# A minibinder against a Psychroserpens glycosyl transferase

Our target is a family 2 glycosyl transferase from Psychroserpens, possibly just one domain of it.

Target sequence: MRIGIIIIFHNDEKKINTNSFIKYCNKTERIEFCLVNNHSKDDTYFVLKEIKAQCNNVSVVNIKKFKADNQAIKAGARYMFNHTNFNHIGYISMSILNKTNGVLMTLLETINKNQNAIATYNAMVLSSREVKQTMFQKLFSVIDHLTQLNLENQYIESRLSGKY

Our starting design, a 92-residue minibinder: GALEAVEAIIDALAGQKISLEELLDIVDDNAPFGSLEVSLKLDEIIQDDDDDEDGKPSEEDLARLRKAMVKLAEDYPEDMLNIDKSVEKAVQ

Every structure and binding effect here is a computational prediction, not a measurement.

The binder's second and third helices meet target Arg78: Leu24, Ser39 and Leu40 pack against it, while Asp28 and Asp43 form salt bridges. Nearby, binder Leu36 rests on target Phe81 and Met135, and binder Pro32 and Phe33 lie against target Thr134 and Lys132. Farther along, binder Gln47 and Asp50 reach target Lys64.

All mutations are in the binder, and each mutant is built on and compared with the running best.

## Around target Arg78 and Phe81

We begin with p.Leu24Lys + p.Leu40Val, which is predicted to be severely damaging. Both leucines pack on target Arg78, and Leu40 also on Asn82. The mutant cannot be placed reliably, but a positive charge beside the arginine and a shorter side chain at 40 are both plausible liabilities.

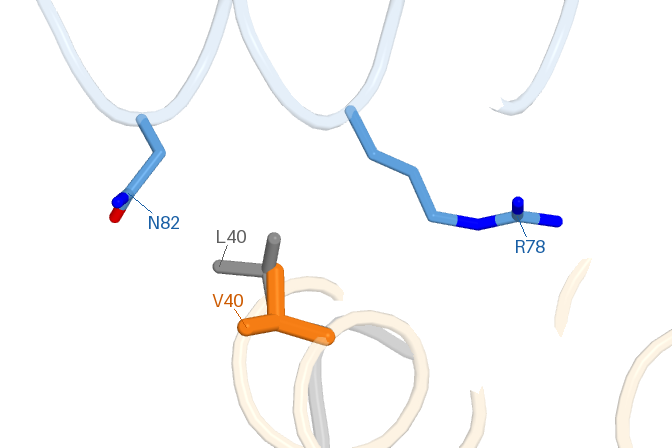
Here p.Leu40Val is overlaid on the earlier pose beside target Arg78 and Asn82, with the old side chain gray, the new orange and the target's residues blue. Dashes in these pictures mark polar contacts in a single prediction; the text counts only contacts that most of the models share.

Next, p.Ser35Ala + p.Leu36Arg is predicted to be highly advantageous and becomes the running best. Position 35 only grazes target Met135 either way. Arg36 keeps leucine's packing, extends it to target Asn82, and hydrogen-bonds with the Phe81 backbone and with Asn82. A long side chain with a polar tip may suit this spot, though other contacts shift too: binder Phe33 now rests on Phe81, and Ala31 on Met135.

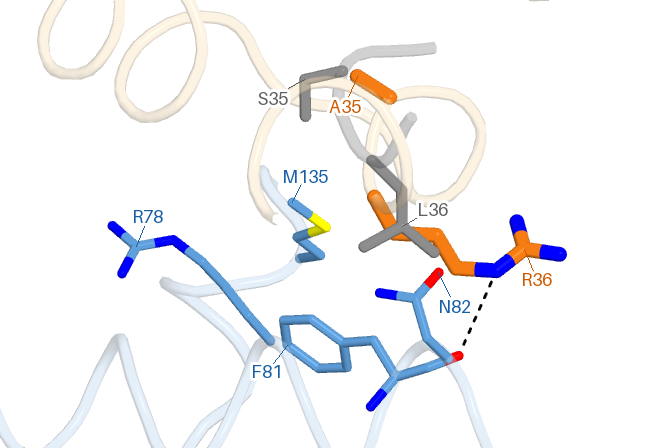
We see p.Ser35Ala + p.Leu36Arg with target Arg78, Phe81, Asn82 and Met135.

For p.Ser39Tyr + p.Asp79Gln, the prediction is heavy damage. Binder Ser39 packs on and hydrogen-bonds to target Arg78, while Asp79 has no stable contact. No trustworthy pose emerges; perhaps tyrosine is too bulky for serine's place.

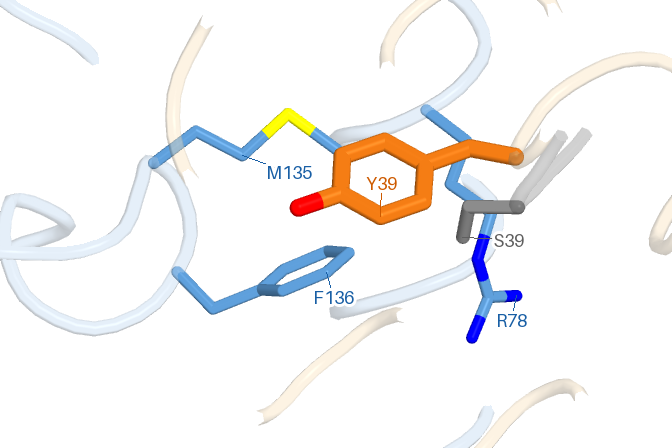
This is p.Ser39Tyr beside target Arg78, Met135 and Phe136.

## The binder's loops

The pair p.Ile9Ser + p.Pro32Gly is predicted to be advantageous, and we carry both forward. Position 9 makes no lasting target contact, position 32 only brushes target Met135 before and after, and binder Ala31 loses its hold on Met135. Glycine might relax the loop, but the contacts do not explain the gain.

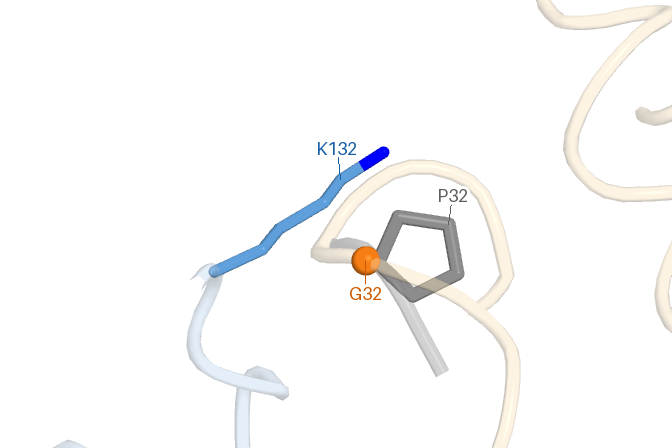
Target Lys132 is drawn alongside p.Pro32Gly.

With p.Asp49Gln + p.Tyr76Asp, the predicted effect is advantageous, and the running best takes both. Asp49 only skims target Lys65, whereas Gln49 makes a backbone hydrogen bond with it. Position 76 has no steady contact in either form, and binder Arg36 slips off target Met135. The new bond may help, although we cannot separate the mutations.

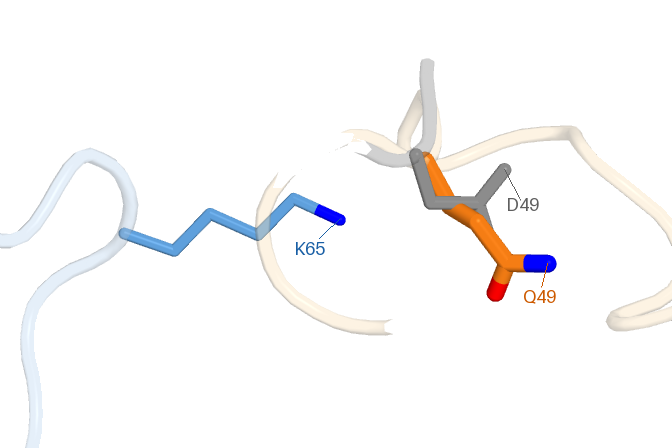
Here p.Asp49Gln appears with target Lys65.

## Target Arg78 and the Lys64–Lys67 loop

The mutant p.Leu24Gln + p.Ser39Asn is predicted to be strongly damaging. Both new residues still pack on target Arg78, and Asn39 reaches Met135, but serine's hydrogen bond to Arg78 is gone. Binder Leu40 also leaves Arg78, and Arg36 loses its bond to the Phe81 backbone. As with tyrosine, a larger residue at 39 may crowd the site.

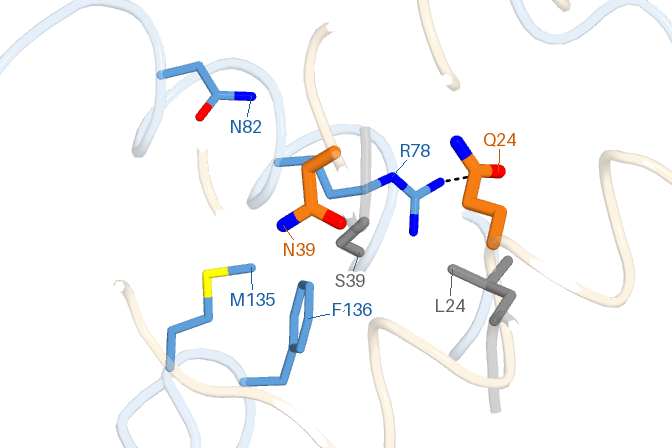
The view shows p.Leu24Gln + p.Ser39Asn with target Arg78, Asn82, Met135 and Phe136.

Now take p.Gly32Pro + p.Gln47Glu, predicted to be very damaging. Proline touches the target as lightly as glycine. Gln47 hydrogen-bonds to the backbone of target Lys64 and Lys65; Glu47 keeps the Lys64 bond, packs on Ile63 and pairs with Lys67. Meanwhile, binder Asp43 loses Lys67 and Gln49 loses Lys65, so the new salt bridge may simply displace existing interactions.

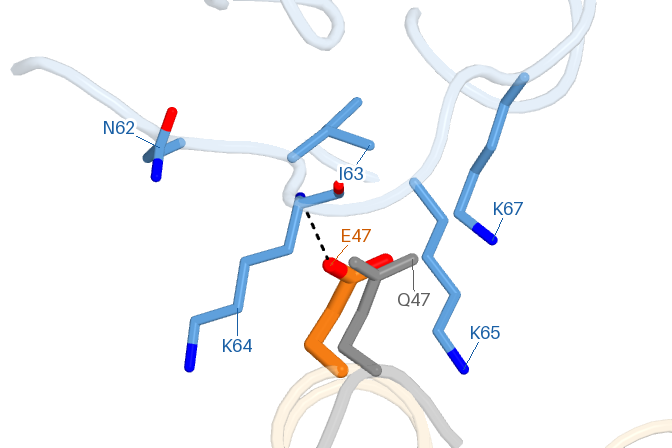
We see p.Gln47Glu with target Asn62, Ile63, Lys64, Lys65 and Lys67.

Substantial damage is predicted for p.Asp43Asn + p.Asp51Gln. Binder Asp43 forms salt bridges with target Lys67 and Arg78, whereas asparagine, similar in shape but neutral, keeps only the packing on Arg78. That points to charge, although position 51 also loses its faint touch on target Lys65, and Gln49 its bond there.

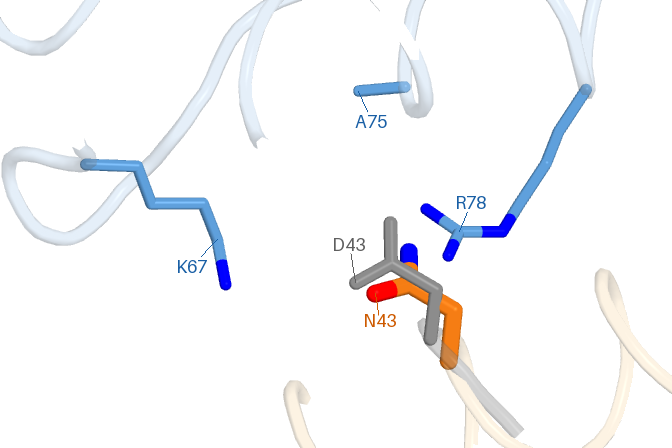
This is p.Asp43Asn beside target Lys67, Ala75 and Arg78.

The combination p.Asp43Trp + p.Asp48Glu is predicted to be severely damaging, and its pose is uncertain. Tryptophan cannot supply Asp43's salt bridges. Glutamate keeps the charge that Asp48 offers target Lys64, so position 43 seems the likelier cause.

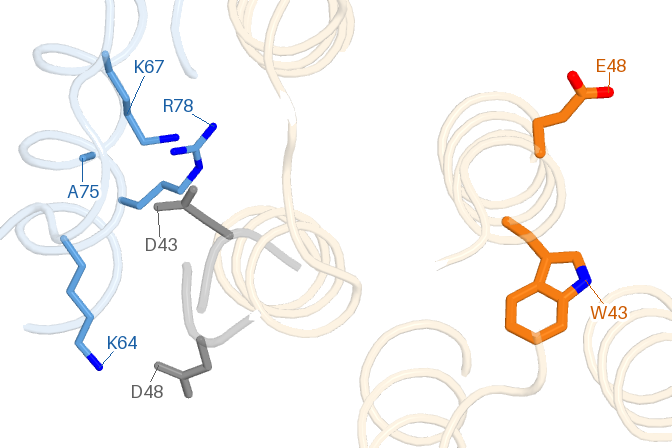
Overlaid on the earlier pose, p.Asp43Trp + p.Asp48Glu appears with target Lys64, Lys67, Ala75 and Arg78.

Turning to p.Leu24Met + p.Leu40Met, we find it predicted to be damaging. Like the leucines, both methionines pack on target Arg78, and Met40 on Asn82. Leucine's shape may fit better, but the unchanged contacts leave the reason open.

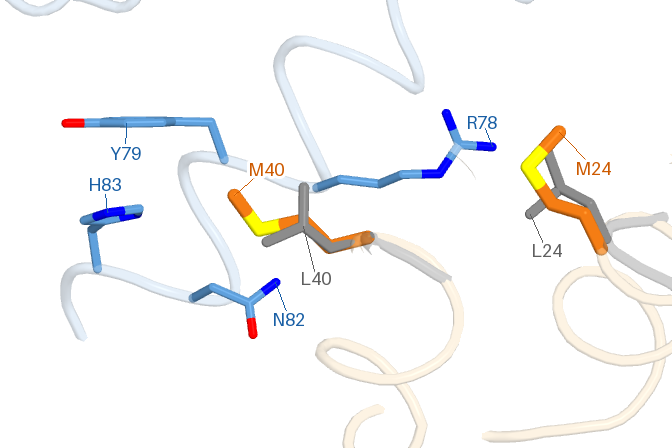
Target Arg78, Tyr79, Asn82 and His83 accompany p.Leu24Met + p.Leu40Met.

## Target Phe81 and the flanking loops

The prediction for p.Phe33Gln + p.Asp48Gly is strongly damaging. Binder Phe33 packs on target Phe81, while glutamine merely brushes Met135. Glycine gives up Asp48's salt bridge to target Lys64, and binder Asp79 loses its own to Lys132. Any of these losses could matter.

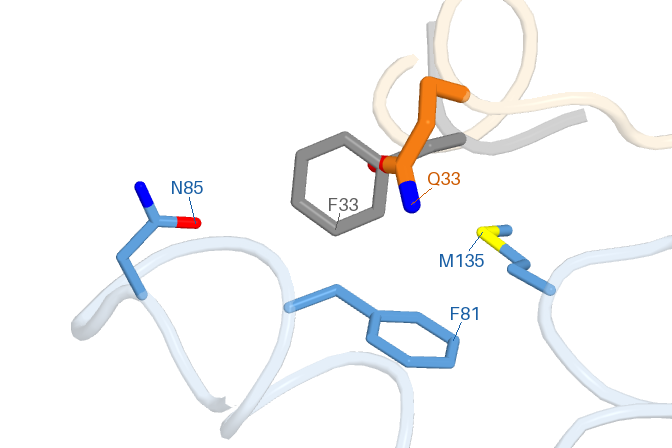
Here p.Phe33Gln is shown with target Phe81, Asn85 and Met135.

Next comes p.Phe33Leu + p.Asp50Met, predicted to be highly damaging. Leucine is hydrophobic, yet scarcely reaches target Phe81, suggesting that phenylalanine's broad ring matters. Position 50 stays at the fringe of the lysine loop, and binder Gln49 loses its bond to target Lys65.

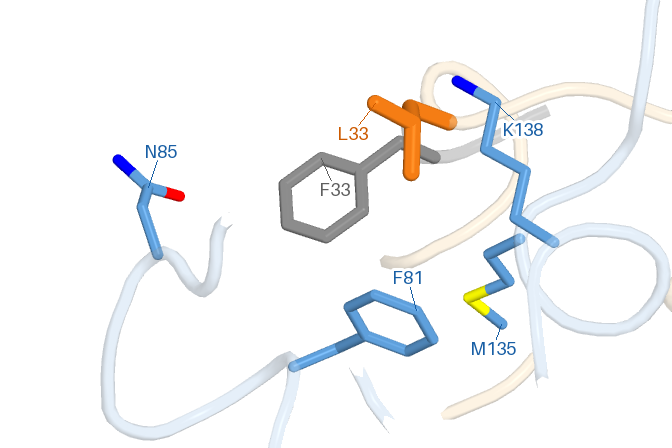
We see p.Phe33Leu with target Phe81, Asn85, Met135 and Lys138.

For p.Leu24Ile + p.Arg36Ile, the predicted damage is large. Ile24 still packs on target Arg78. Ile36 packs on target Phe81 and Met135, as the original leucine did, but arginine's hydrogen bonds vanish. Binder Asp28 gains a salt bridge to target Lys74, apparently without compensating. This fits a need for more than hydrophobic packing at 36.

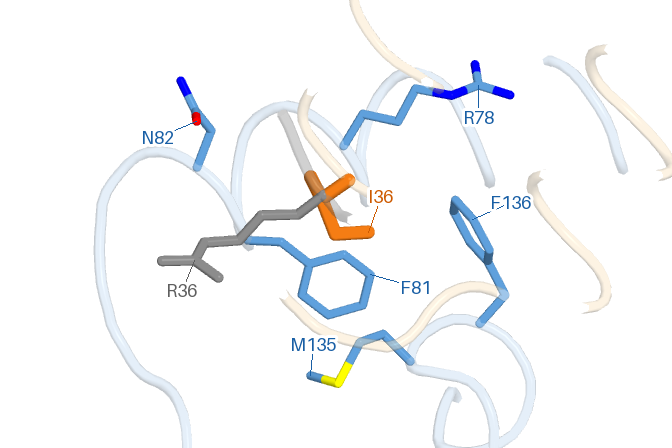
This is p.Arg36Ile among target Arg78, Phe81, Asn82, Met135 and Phe136.

The mutant p.Ala35Trp + p.Gln49Glu is predicted to be very damaging. Despite its size, Trp35 finds no stable contact, where alanine grazes target Met135. Glu49 loses the backbone bond to target Lys65, and binder Asp43 loses Lys67. Neither aspartate nor glutamate at 49 engages Lys65 well, so opposite charge alone seems insufficient.

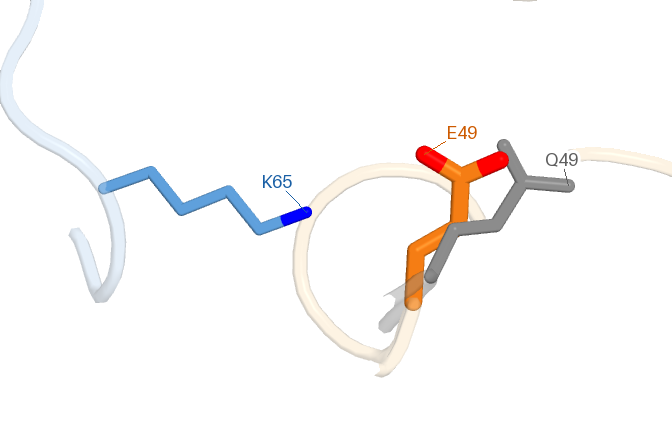
Target Lys65 is drawn with p.Gln49Glu.

With p.Asp29Thr + p.Gly32Trp, the predicted effect is damaging. Position 29 only skims target Thr134 either way. Tryptophan turns glycine's light touch into packing on target Lys132, Gln133 and Thr134. The added contact does not explain the decline; possibly this binder loop prefers glycine's flexibility.

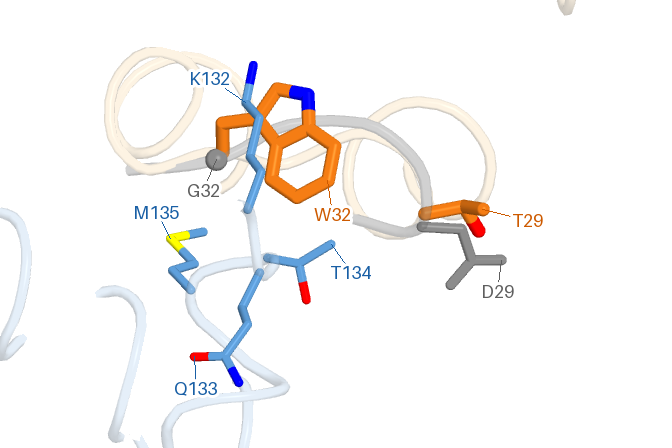
Here p.Asp29Thr + p.Gly32Trp appears with target Lys132, Gln133, Thr134 and Met135.

The pair p.Asp28Glu + p.Arg36Lys is predicted to be severely damaging, with no dependable pose. Both charges survive, so geometry may be the issue. Glutamate lengthens the residue that pairs with target Arg78 and packs on Phe136, and lysine lacks arginine's flat, hydrogen-bonding head.

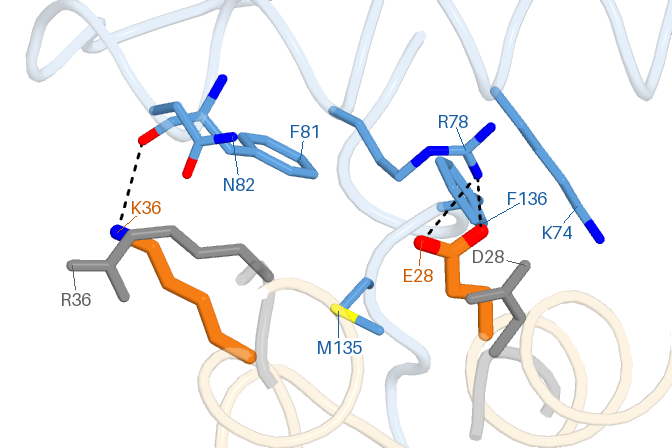
We see p.Asp28Glu + p.Arg36Lys with target Lys74, Arg78, Phe81, Asn82, Met135 and Phe136.

## The whole interface

The best design overall carries p.Ile9Ser + p.Pro32Gly + p.Ser35Ala + p.Leu36Arg + p.Asp49Gln + p.Tyr76Asp. Its interface is confidently modelled, and together these mutations are predicted to be highly advantageous over the start.

Final sequence: GALEAVEASIDALAGQKISLEELLDIVDDNAGFGAREVSLKLDEIIQDQDDDEDGKPSEEDLARLRKAMVKLAEDDPEDMLNIDKSVEKAVQ

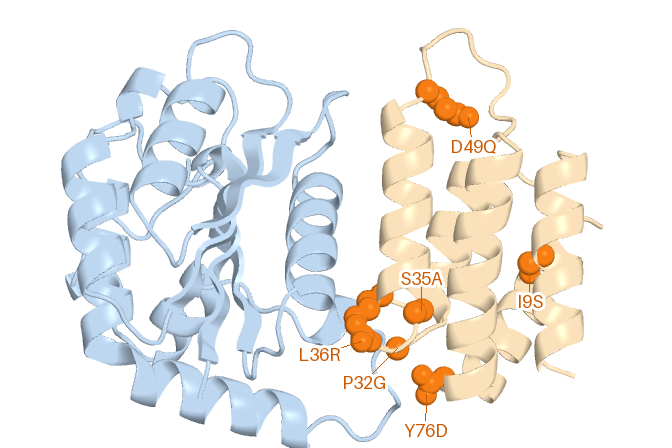
The final complex shows the target in pale blue, the binder in pale orange and the changed side chains as orange spheres.

So what does this target want? Every mutant pairs mutations, so each preference is an inference. Around target Arg78, the predictions favor binder aspartates at 28 and 43, leucines at 24 and 40, and a small, hydrogen-bonding serine at 39. At target Phe81 and Asn82, they favor an aromatic ring at 33 and an arginine at 36 that both packs and hydrogen-bonds. Along the target's lysine loop, they favor Asp48 for its salt bridge and neutral glutamines at 47 and 49 for hydrogen bonds involving the backbone.

They argue against bulk at binder positions 32, 35 and 39, against neutralizing Asp43, and against adding acids merely because lysines are near. Even conservative swaps at these contact positions deserve caution.